Substitutions in a nanobody designed against Cas2

The target is the archaeal CRISPR-associated endoribonuclease Cas2: MTYVLISYDISDDKKRNRVAGLLKDHGKRVQYSVFECHLDAKMLNDLAVKLEPFTEGNDSIRIYQICEACLKKTILLGRRESTDEAKFYVV

The starting nanobody, numbered sequentially along its chain, is: EVQLQASGGGLVQPGGSLRLSCAASGITVSRYAMSWYRQAPGKQREVVATIFSGGGLIYQDSVEGRFTISRDMAKNTVYLQMNSLKPEDTAVYFCNAAVYIDGRQDYWGQGTQVTVSS

This is the structural model for those sequences.
């Protein structure tokens, strides 16, 4: 299993909503256009293949693979309601 | 007809290198997600590396830093450079082309055997 952060920059509202809908099946929305997902190698590959058609023109999707130790060092600033205990001071 | 012809397998000692080639016809490799999969005896087939149509790369954790996927557009061919080979890399390696248009569509090549042994 690997932890990934998925960020997308998609201008069309319908296309952007479809990407968000697909990502809800695999992870948690953490920002307007940012999801965090916990995937094995097959799931990550299949998801990336499925997302690629949404990147035509100037639209883009970035997938960052994050090691567990690095994920634990995440820092949350600002007021958020979260299920992740580490988000109250440092993540 | 789409054909993916994998080659370059063989017997190599631990620490050695091999380069696999996947020559494609009937498709243009730059328009597909091109992947290498492998299957060891008694195990499920697993994805090793992928190069996406836009050039993005994914590697399985166990091969990161040792394997490099690449493509040559002029030859319509995808490569897997395998360095620092380990006995655990022993498997049949398969080339795959995938696209998602109204569902996932895959094309598979025949496998090429890679054996890493003393």
């Amino acid at each position: 299993m690997t932890y990934v952060l998925i960020s997308y920059d998609i201008s069309d509202d319908k296309k952007r909503n479809r990407v968000a809908g697909l990502l809800k099946d695999h992870g948690k929305r953490v920002q307007y256009s940012v999801f965090e997902c916990h995937l094995d190698a097959k799931m990550l590959n299949d998801l990336a293949v499925k997302l690629e058609p949404f990147t035509e023109g100037n639209d883009s999707i970035r997938i960052y693979q994050i090691c567990e130790a690095c994920l634990k060092k995440t820092i949350l600033l600002g007021r958020r309601e979260s299920t992740d205990e580490a988000k109250f001071y440092v993540v | 007809e789409v054909q993916l012809q994998a080659s370059g397998g063989g017997l190599v000692q631990p620490g050695g290198s091999l380069r696999l080639s996947c020559a494609a016809s009937g498709i243009t490799v730059s328009r597909y997600a091109m992947s290498w999969y492998r299957q060891a005896p008694g195990k499920q087939r697993e994805v090793v590396a992928t190069i996406f149509s836009g050039g993005g790369l994914i590697y399985q954790d166990s091969v990161e830093g040792r394997f490099t996927i690449s493509r040559d557009m002029a030859k319509n061919t995808v490569y897997l450079q395998m360095n620092s080979l380990k006995p655990e890399d022993t498997a049949v390696y398969f080339c795959n082309a995938a696209v998602y248009i109204d569902g996932r569509q895959d094309y598979w090549g025949q496998g090429t055997q890679v054996t890493v042994s003393s």

Every structure and effect on binding described here comes from computation, not experiment.

Variant 1. Q: The binder's Ala98, in CDR3, only grazes target Val49. Does Ala98→Leu make the binder stick better?
A: No, predicted binding is far worse than for the parent, the best design so far, which is the starting design here. The variant cannot be placed reliably on the target, and the contacts do not explain why.

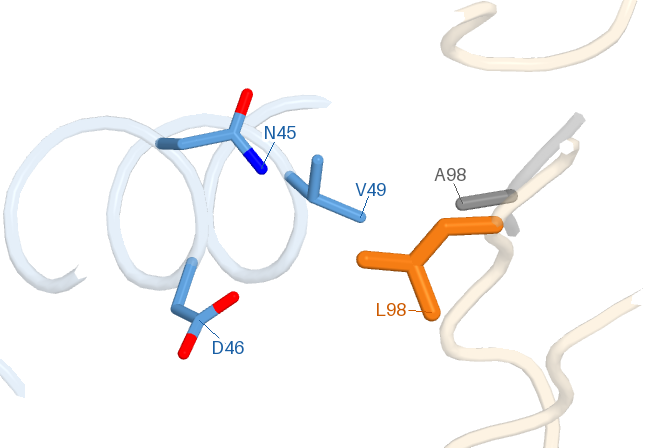
Ala98→Leu is shown near target Asn45, Asp46 and Val49, with the old side chain gray, the new one orange and target residues blue. Dashes in these pictures mark polar contacts in a single prediction; the text goes by what most predictions agree on, which may be fewer bonds.

Variant 2. Q: Tyr100, in the binder's CDR3, rests against target Val49 and Lys50. Does Tyr100→Asn leave the target more firmly bound?
A: No, it is predicted to be held less firmly. No dependable binding geometry emerges. Small, polar asparagine probably cannot cover the nonpolar surface that the ring does.

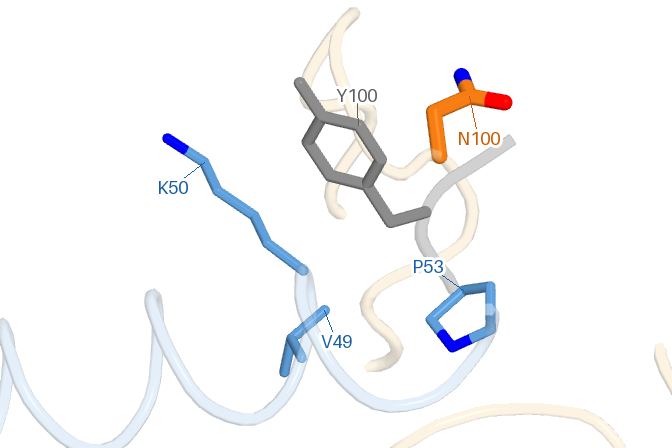
Tyr100→Asn is shown with target Val49, Lys50 and Pro53.

Variant 3. Q: The binder's Ile58, in CDR2, lies against target Leu44. What happens to affinity with Ile58→Gly?
A: Predicted affinity falls. The modelled arrangement becomes uncertain, perhaps because glycine has no side chain with which to reach the target.

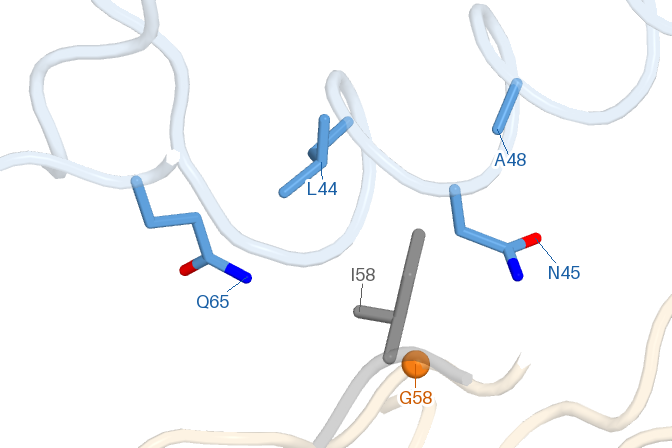
Ile58→Gly is shown with target Leu44, Asn45, Ala48 and Gln65.

Variant 4. Q: Val99, in the binder's CDR3, brushes target Val49. Would Val99→Ser disrupt binding?
A: No, predicted binding looks undisturbed, and the parent stays. Serine makes the same faint contact, while the salt bridge from binder Arg104 to target Asp46 disappears. Neither that bridge nor the valine seems essential.

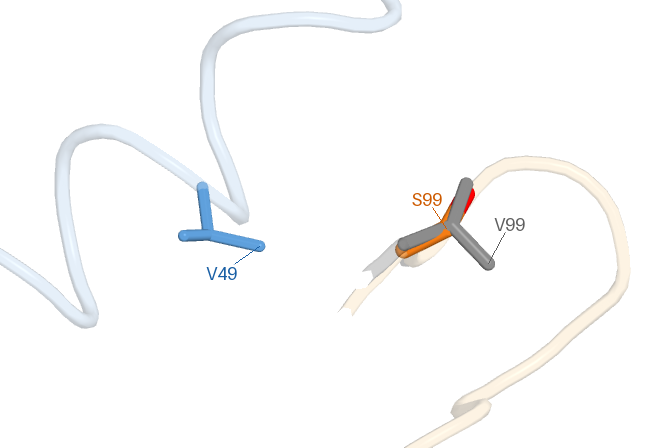
Val99→Ser is shown with target Val49.

Variant 5. Q: The binder's Phe52, in CDR2, covers target Ala48, Val49 and Glu52, and its Arg104, in CDR3, pairs with target Asp46. How would Phe52→Asp with Arg104→Met change engagement?
A: Predicted engagement weakens greatly, with no trustworthy placement. Aspartate would bring negative charge onto a nonpolar patch beside a glutamate, and methionine cannot form a salt bridge, but their effects are not separated.

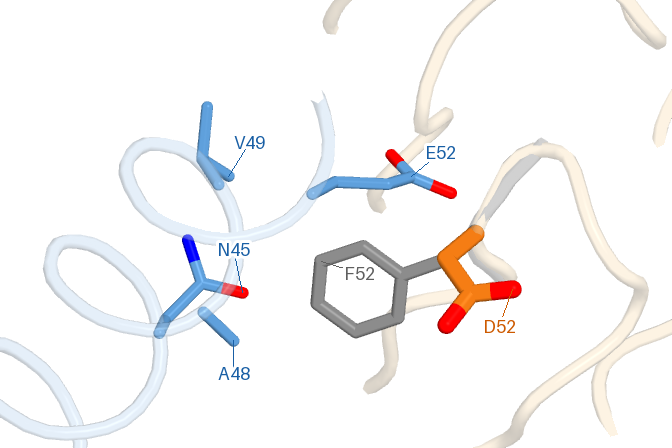
Phe52→Asp is laid onto the parent's pose near target Asn45, Ala48, Val49 and Glu52.

Variant 6. Q: The binder's Thr50, in CDR2, hydrogen-bonds to target Asn45, and its Tyr100 lies over target Val49 and Lys50. Do Thr50→Ile and Tyr100→Leu improve the grip?
A: No, they make predicted binding much worse. The complex cannot be modelled with confidence. Losing the threonine hydroxyl, the aromatic ring or both could be responsible.

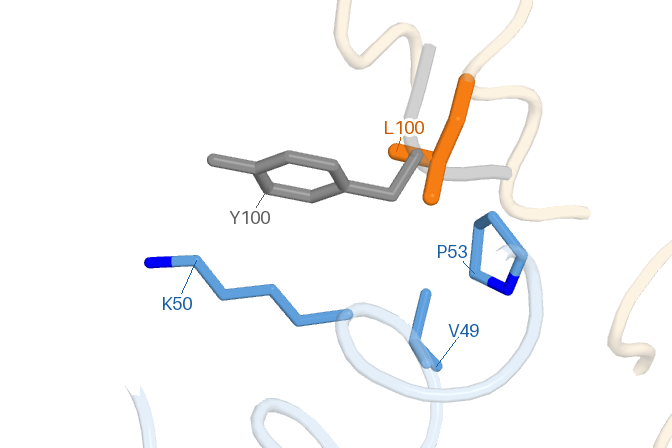
Tyr100→Leu is laid onto the parent's pose near target Val49, Lys50 and Pro53.

Variant 7. Q: In the binder's CDR2, Thr50 bonds to target Asn45, and Ser53 makes two hydrogen bonds to target Glu52, one through the backbone. Do Thr50→Phe and Ser53→Pro hold the target more firmly?
A: No, far less firmly in the prediction, and no clear pose is found. Phenylalanine is bulky and has no hydroxyl, while proline lacks a backbone NH, so either might undo the loop's hydrogen bonding.

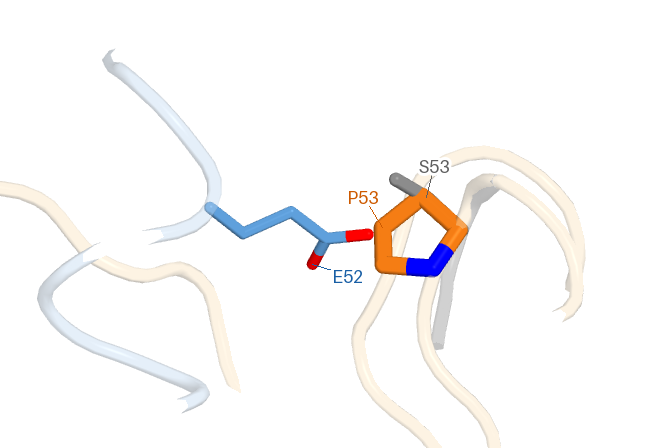
Ser53→Pro is laid onto the parent's pose beside target Glu52.

Variant 8. Q: Binder Ile58 contacts target Leu44, and binder Val99 skims target Val49. What happens to affinity with Ile58→Asn and Val99→Ser?
A: Predicted affinity rises, and this variant becomes the parent. Asn58 hydrogen-bonds to Gln65 on a target strand, and Ser99 still only skims Val49. Binder Ile101 gains contact with target Pro53, while Arg104 again loses its salt bridge. Since Val99→Ser alone was neutral, the pairing of asparagine and glutamine amides is the likelier source of the gain.

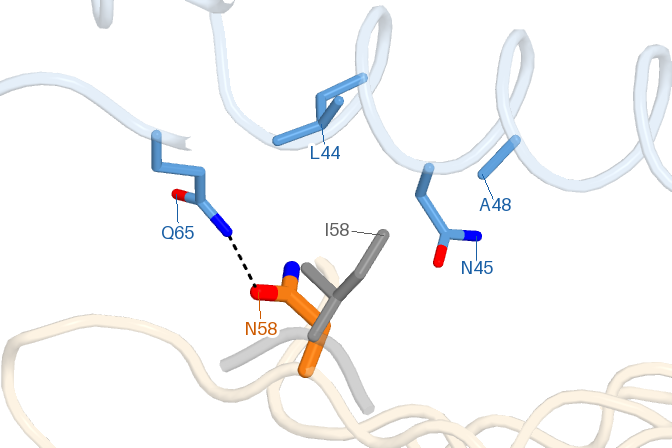
Ile58→Asn is shown with target Leu44, Asn45, Ala48 and Gln65.

Variant 9. Q: Ser35, in the binder's CDR1, just reaches target Asn45. Would Ser35→Tyr disrupt binding?
A: Yes, predicted binding is severely disrupted. The binder finds no convincing position, possibly because there is too little room here for a ring.

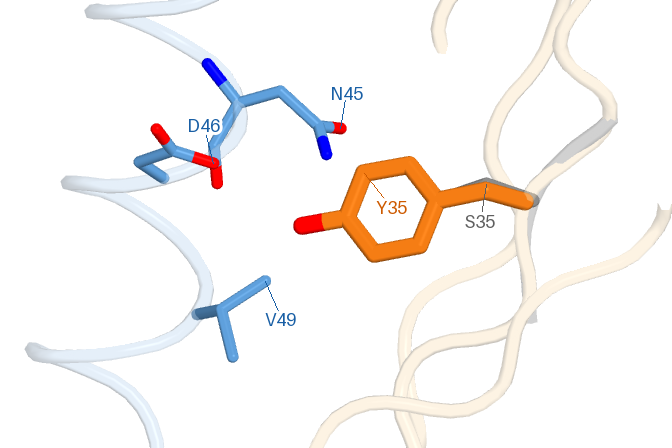
Ser35→Tyr is laid onto the parent's pose near target Asn45, Asp46 and Val49.

Variant 10. Q: Binder Ala98 makes only slight contact with target Val49. How would Ala98→Leu change engagement in the parent carrying Asn58 and Ser99?
A: It strengthens predicted engagement, giving a new parent. Leu98 nestles against Val49, and binder Tyr100 gains a hydrogen bond and close contact with target Asp46. Binder Val47 leaves target Asn45, Phe52 leaves target Glu52, and Ser53 keeps only its backbone bond to that glutamate. Leucine plausibly fills a nonpolar gap. Yet it fared badly in variant 1, so its benefit appears to depend on Asn58, Ser99 or both.

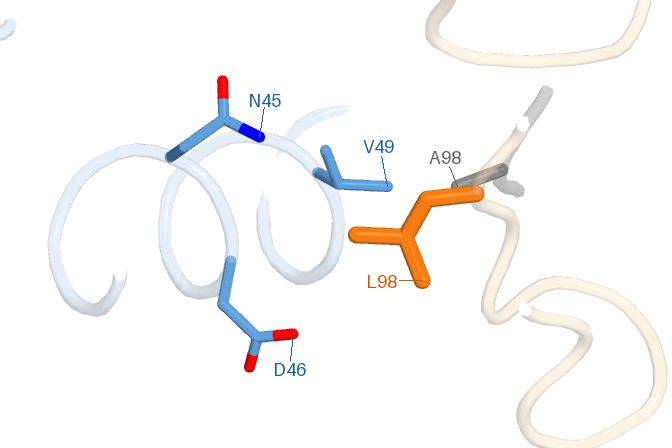
Ala98→Leu is shown with target Asn45, Asp46 and Val49.

Variant 11. Q: Ala33, in the binder's CDR1, sits against target Val49. Does Ala33→Trp make the binder stick better?
A: No, predicted binding is far worse, with no reliable docking. Tryptophan probably crowds the target helix where a methyl group fits.

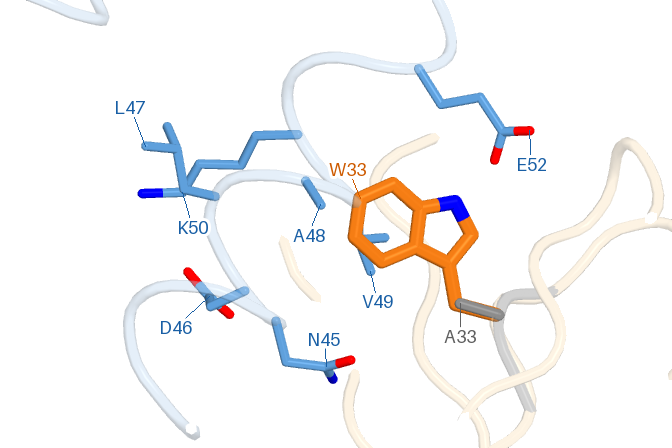
Ala33→Trp is laid onto the parent's pose near target residues including Asn45, Ala48, Val49 and Glu52.

Variant 12. Q: Binder Leu98 presses against target Val49. Does Leu98→Arg leave the target more firmly bound?
A: No, the predicted hold is much looser. Arg98 forms a salt bridge with target Glu52, but the binder shifts. Its Ser53 and Gly54 lose their backbone bonds to that glutamate, and its Thr50 no longer nestles against target Asn45. One charge pair apparently cannot repay these losses.

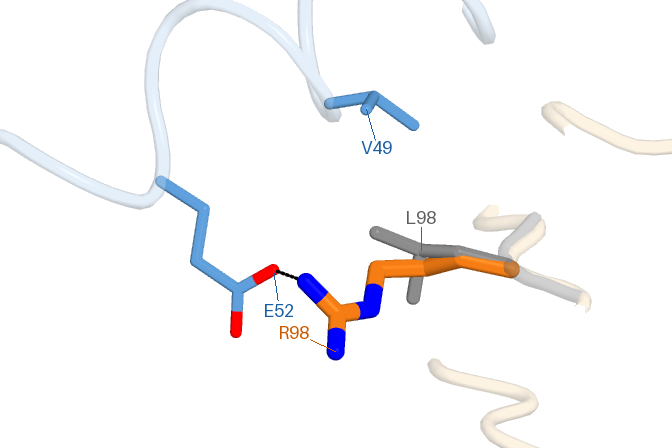
Leu98→Arg is shown with target Val49 and Glu52, with the parent laid onto the new pose.

Variant 13. Q: Binder Phe52 covers target Ala48 and Val49, and binder Ser53 makes a backbone bond to target Glu52. What happens to affinity with Phe52→Tyr and Ser53→Asp?
A: Predicted affinity falls sharply, and the pose is unresolved. Aspartate could repel the glutamate, or the tyrosine hydroxyl could fit poorly, and neither is tested alone.

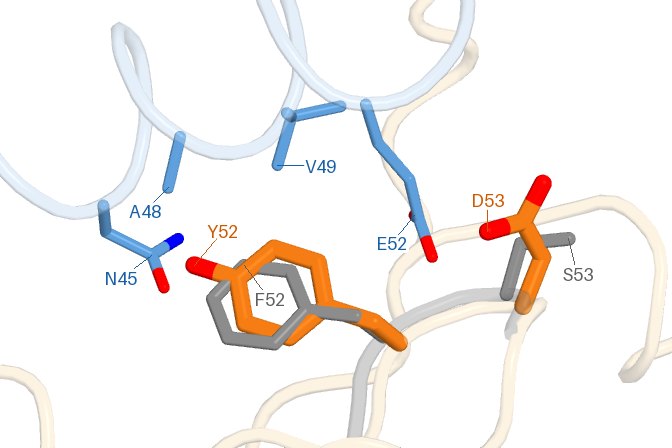
Phe52→Tyr and Ser53→Asp are laid onto the parent's pose near target Asn45, Ala48, Val49 and Glu52.

Variant 14. Q: Binder Ser53 holds target Glu52 by a backbone hydrogen bond. Would Ser53→Leu disrupt binding?
A: No, predicted binding stays about the same, and the parent is kept. Leu53 preserves the bond and adds contact with the glutamate. The backbone seems to matter more here than the serine hydroxyl.

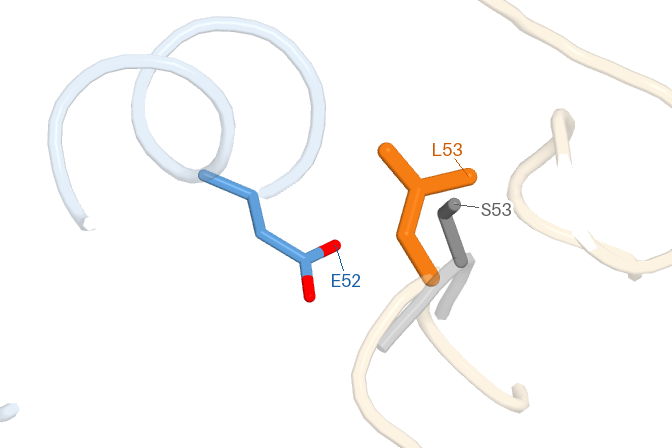
Ser53→Leu is shown with target Glu52.

Variant 15. Q: Binder Asn58 bonds to target Gln65, and binder Leu98 meets target Val49. How would Asn58→Val with Leu98→Lys change engagement?
A: They weaken predicted engagement. Val58 trades the hydrogen bond for contact with target Ala41 and Leu44, while Lys98 still meets Val49. The binder shifts, with its Val47 reaching target Lys42 and its Phe52 reaching target Asn45. Binder Ala33 and Phe52 both leave Val49, and Ser53 swaps its backbone bond to target Glu52 for another hydrogen bond. Poorer coverage of Val49 may be costly, but neither substitution can be singled out.

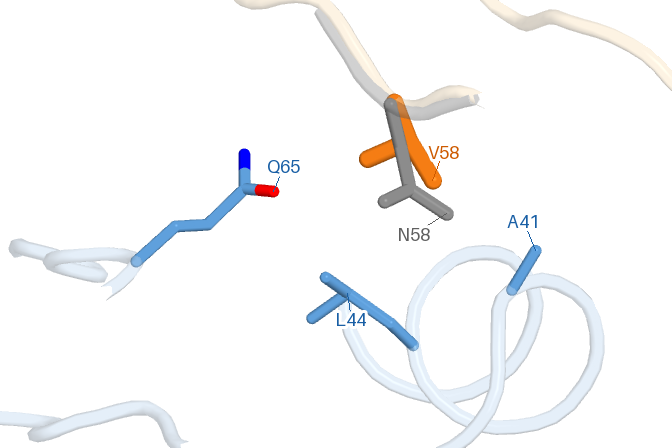
Asn58→Val is shown with target Ala41, Leu44 and Gln65, with the parent laid onto the new pose.

Variant 16. Q: Binder Phe52 lies across target Ala48 and Val49. Does Phe52→Gly improve the grip?
A: No, it makes predicted binding far worse. No credible complex results, probably because removing the ring leaves this nonpolar patch uncovered.

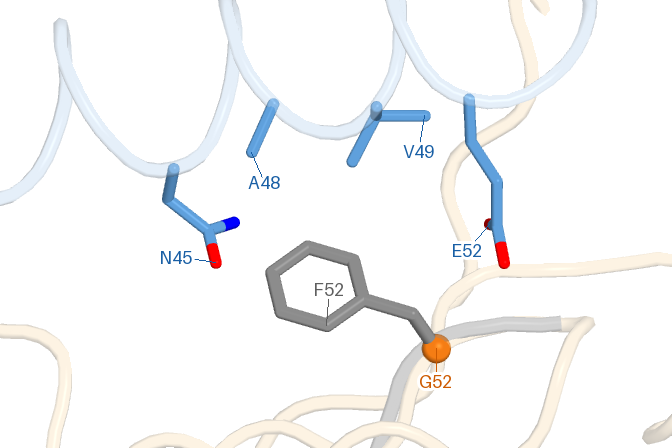
Phe52→Gly is laid onto the parent's pose near target Asn45, Ala48, Val49 and Glu52.

Variant 17. Q: With binder Phe52 on target Ala48 and Val49, does Phe52→Leu hold the target more firmly?
A: No, less firmly in the prediction. Leu52 keeps both contacts and also reaches target Glu52, so the contacts alone do not explain the decline. A broad, flat ring may simply fit this helix surface better.

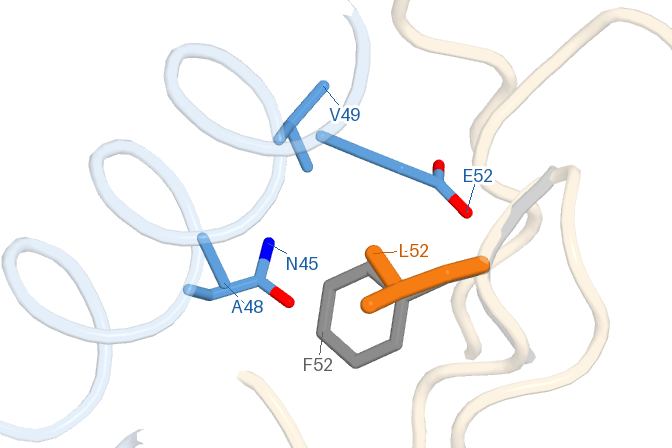
Phe52→Leu is shown with target Asn45, Ala48, Val49 and Glu52.

Variant 18. Q: Gly54, in the binder's CDR2, makes a backbone bond to target Glu52. Binder Tyr100 hydrogen-bonds to target Asp46 and lies against it, Val49 and Lys50. What happens to affinity with Gly54→Ile and Tyr100→Arg?
A: Predicted affinity drops steeply, with no well-defined pose. Isoleucine may strain the loop, and arginine gives up the ring while placing positive charge near Lys50. Either could contribute.

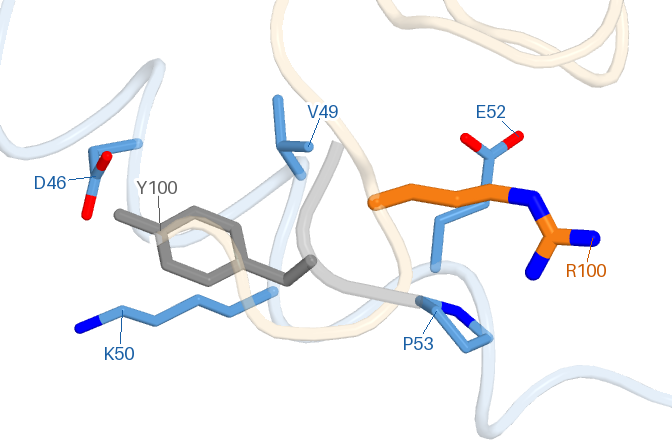
Tyr100→Arg is laid onto the parent's pose near target Asp46, Val49, Lys50, Glu52 and Pro53.

The best design is variant 10, carrying Ile58→Asn, Ala98→Leu and Val99→Ser. It is predicted to bind far better than the starting design, with moderate confidence in the modelled interface.

Its sequence is: EVQLQASGGGLVQPGGSLRLSCAASGITVSRYAMSWYRQAPGKQREVVATIFSGGGLNYQDSVEGRFTISRDMAKNTVYLQMNSLKPEDTAVYFCNALSYIDGRQDYWGQGTQVTVSS

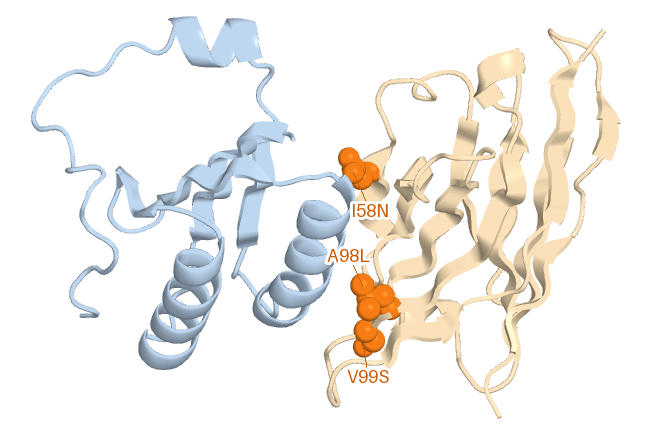
The final complex has the target in pale blue, the binder in pale orange and the side chains that differ from the start as orange spheres.

What does this target want from a binder? The predictions favor nonpolar cover around Val49 on its helix: a small alanine at binder position 33, phenylalanine at 52, tyrosine at 100 and, once Asn58 and Ser99 are present, leucine at 98. The binder's framework Val47 adds contact with target Ala41.

Around this core they favor hydrogen bonds from binder Thr50 to target Asn45, Asn58 to target Gln65, and Tyr100 to target Asp46, along with backbone bonds from binder positions 53 and 54 to target Glu52. Position 53 accepts serine or leucine, and 99 tolerated valine or serine in the starting design. The salt bridge from binder Arg104 appears dispensable, and that arginine ends up near the like charge of target Lys42, an untested place for improvement.

The predictions disfavor large rings at binder positions 33 and 35, smaller side chains at 52 and 100, glycine at 58, and positive charge at 98. They also show that a new contact need not bring a gain, and that one substitution can fare very differently in two parents.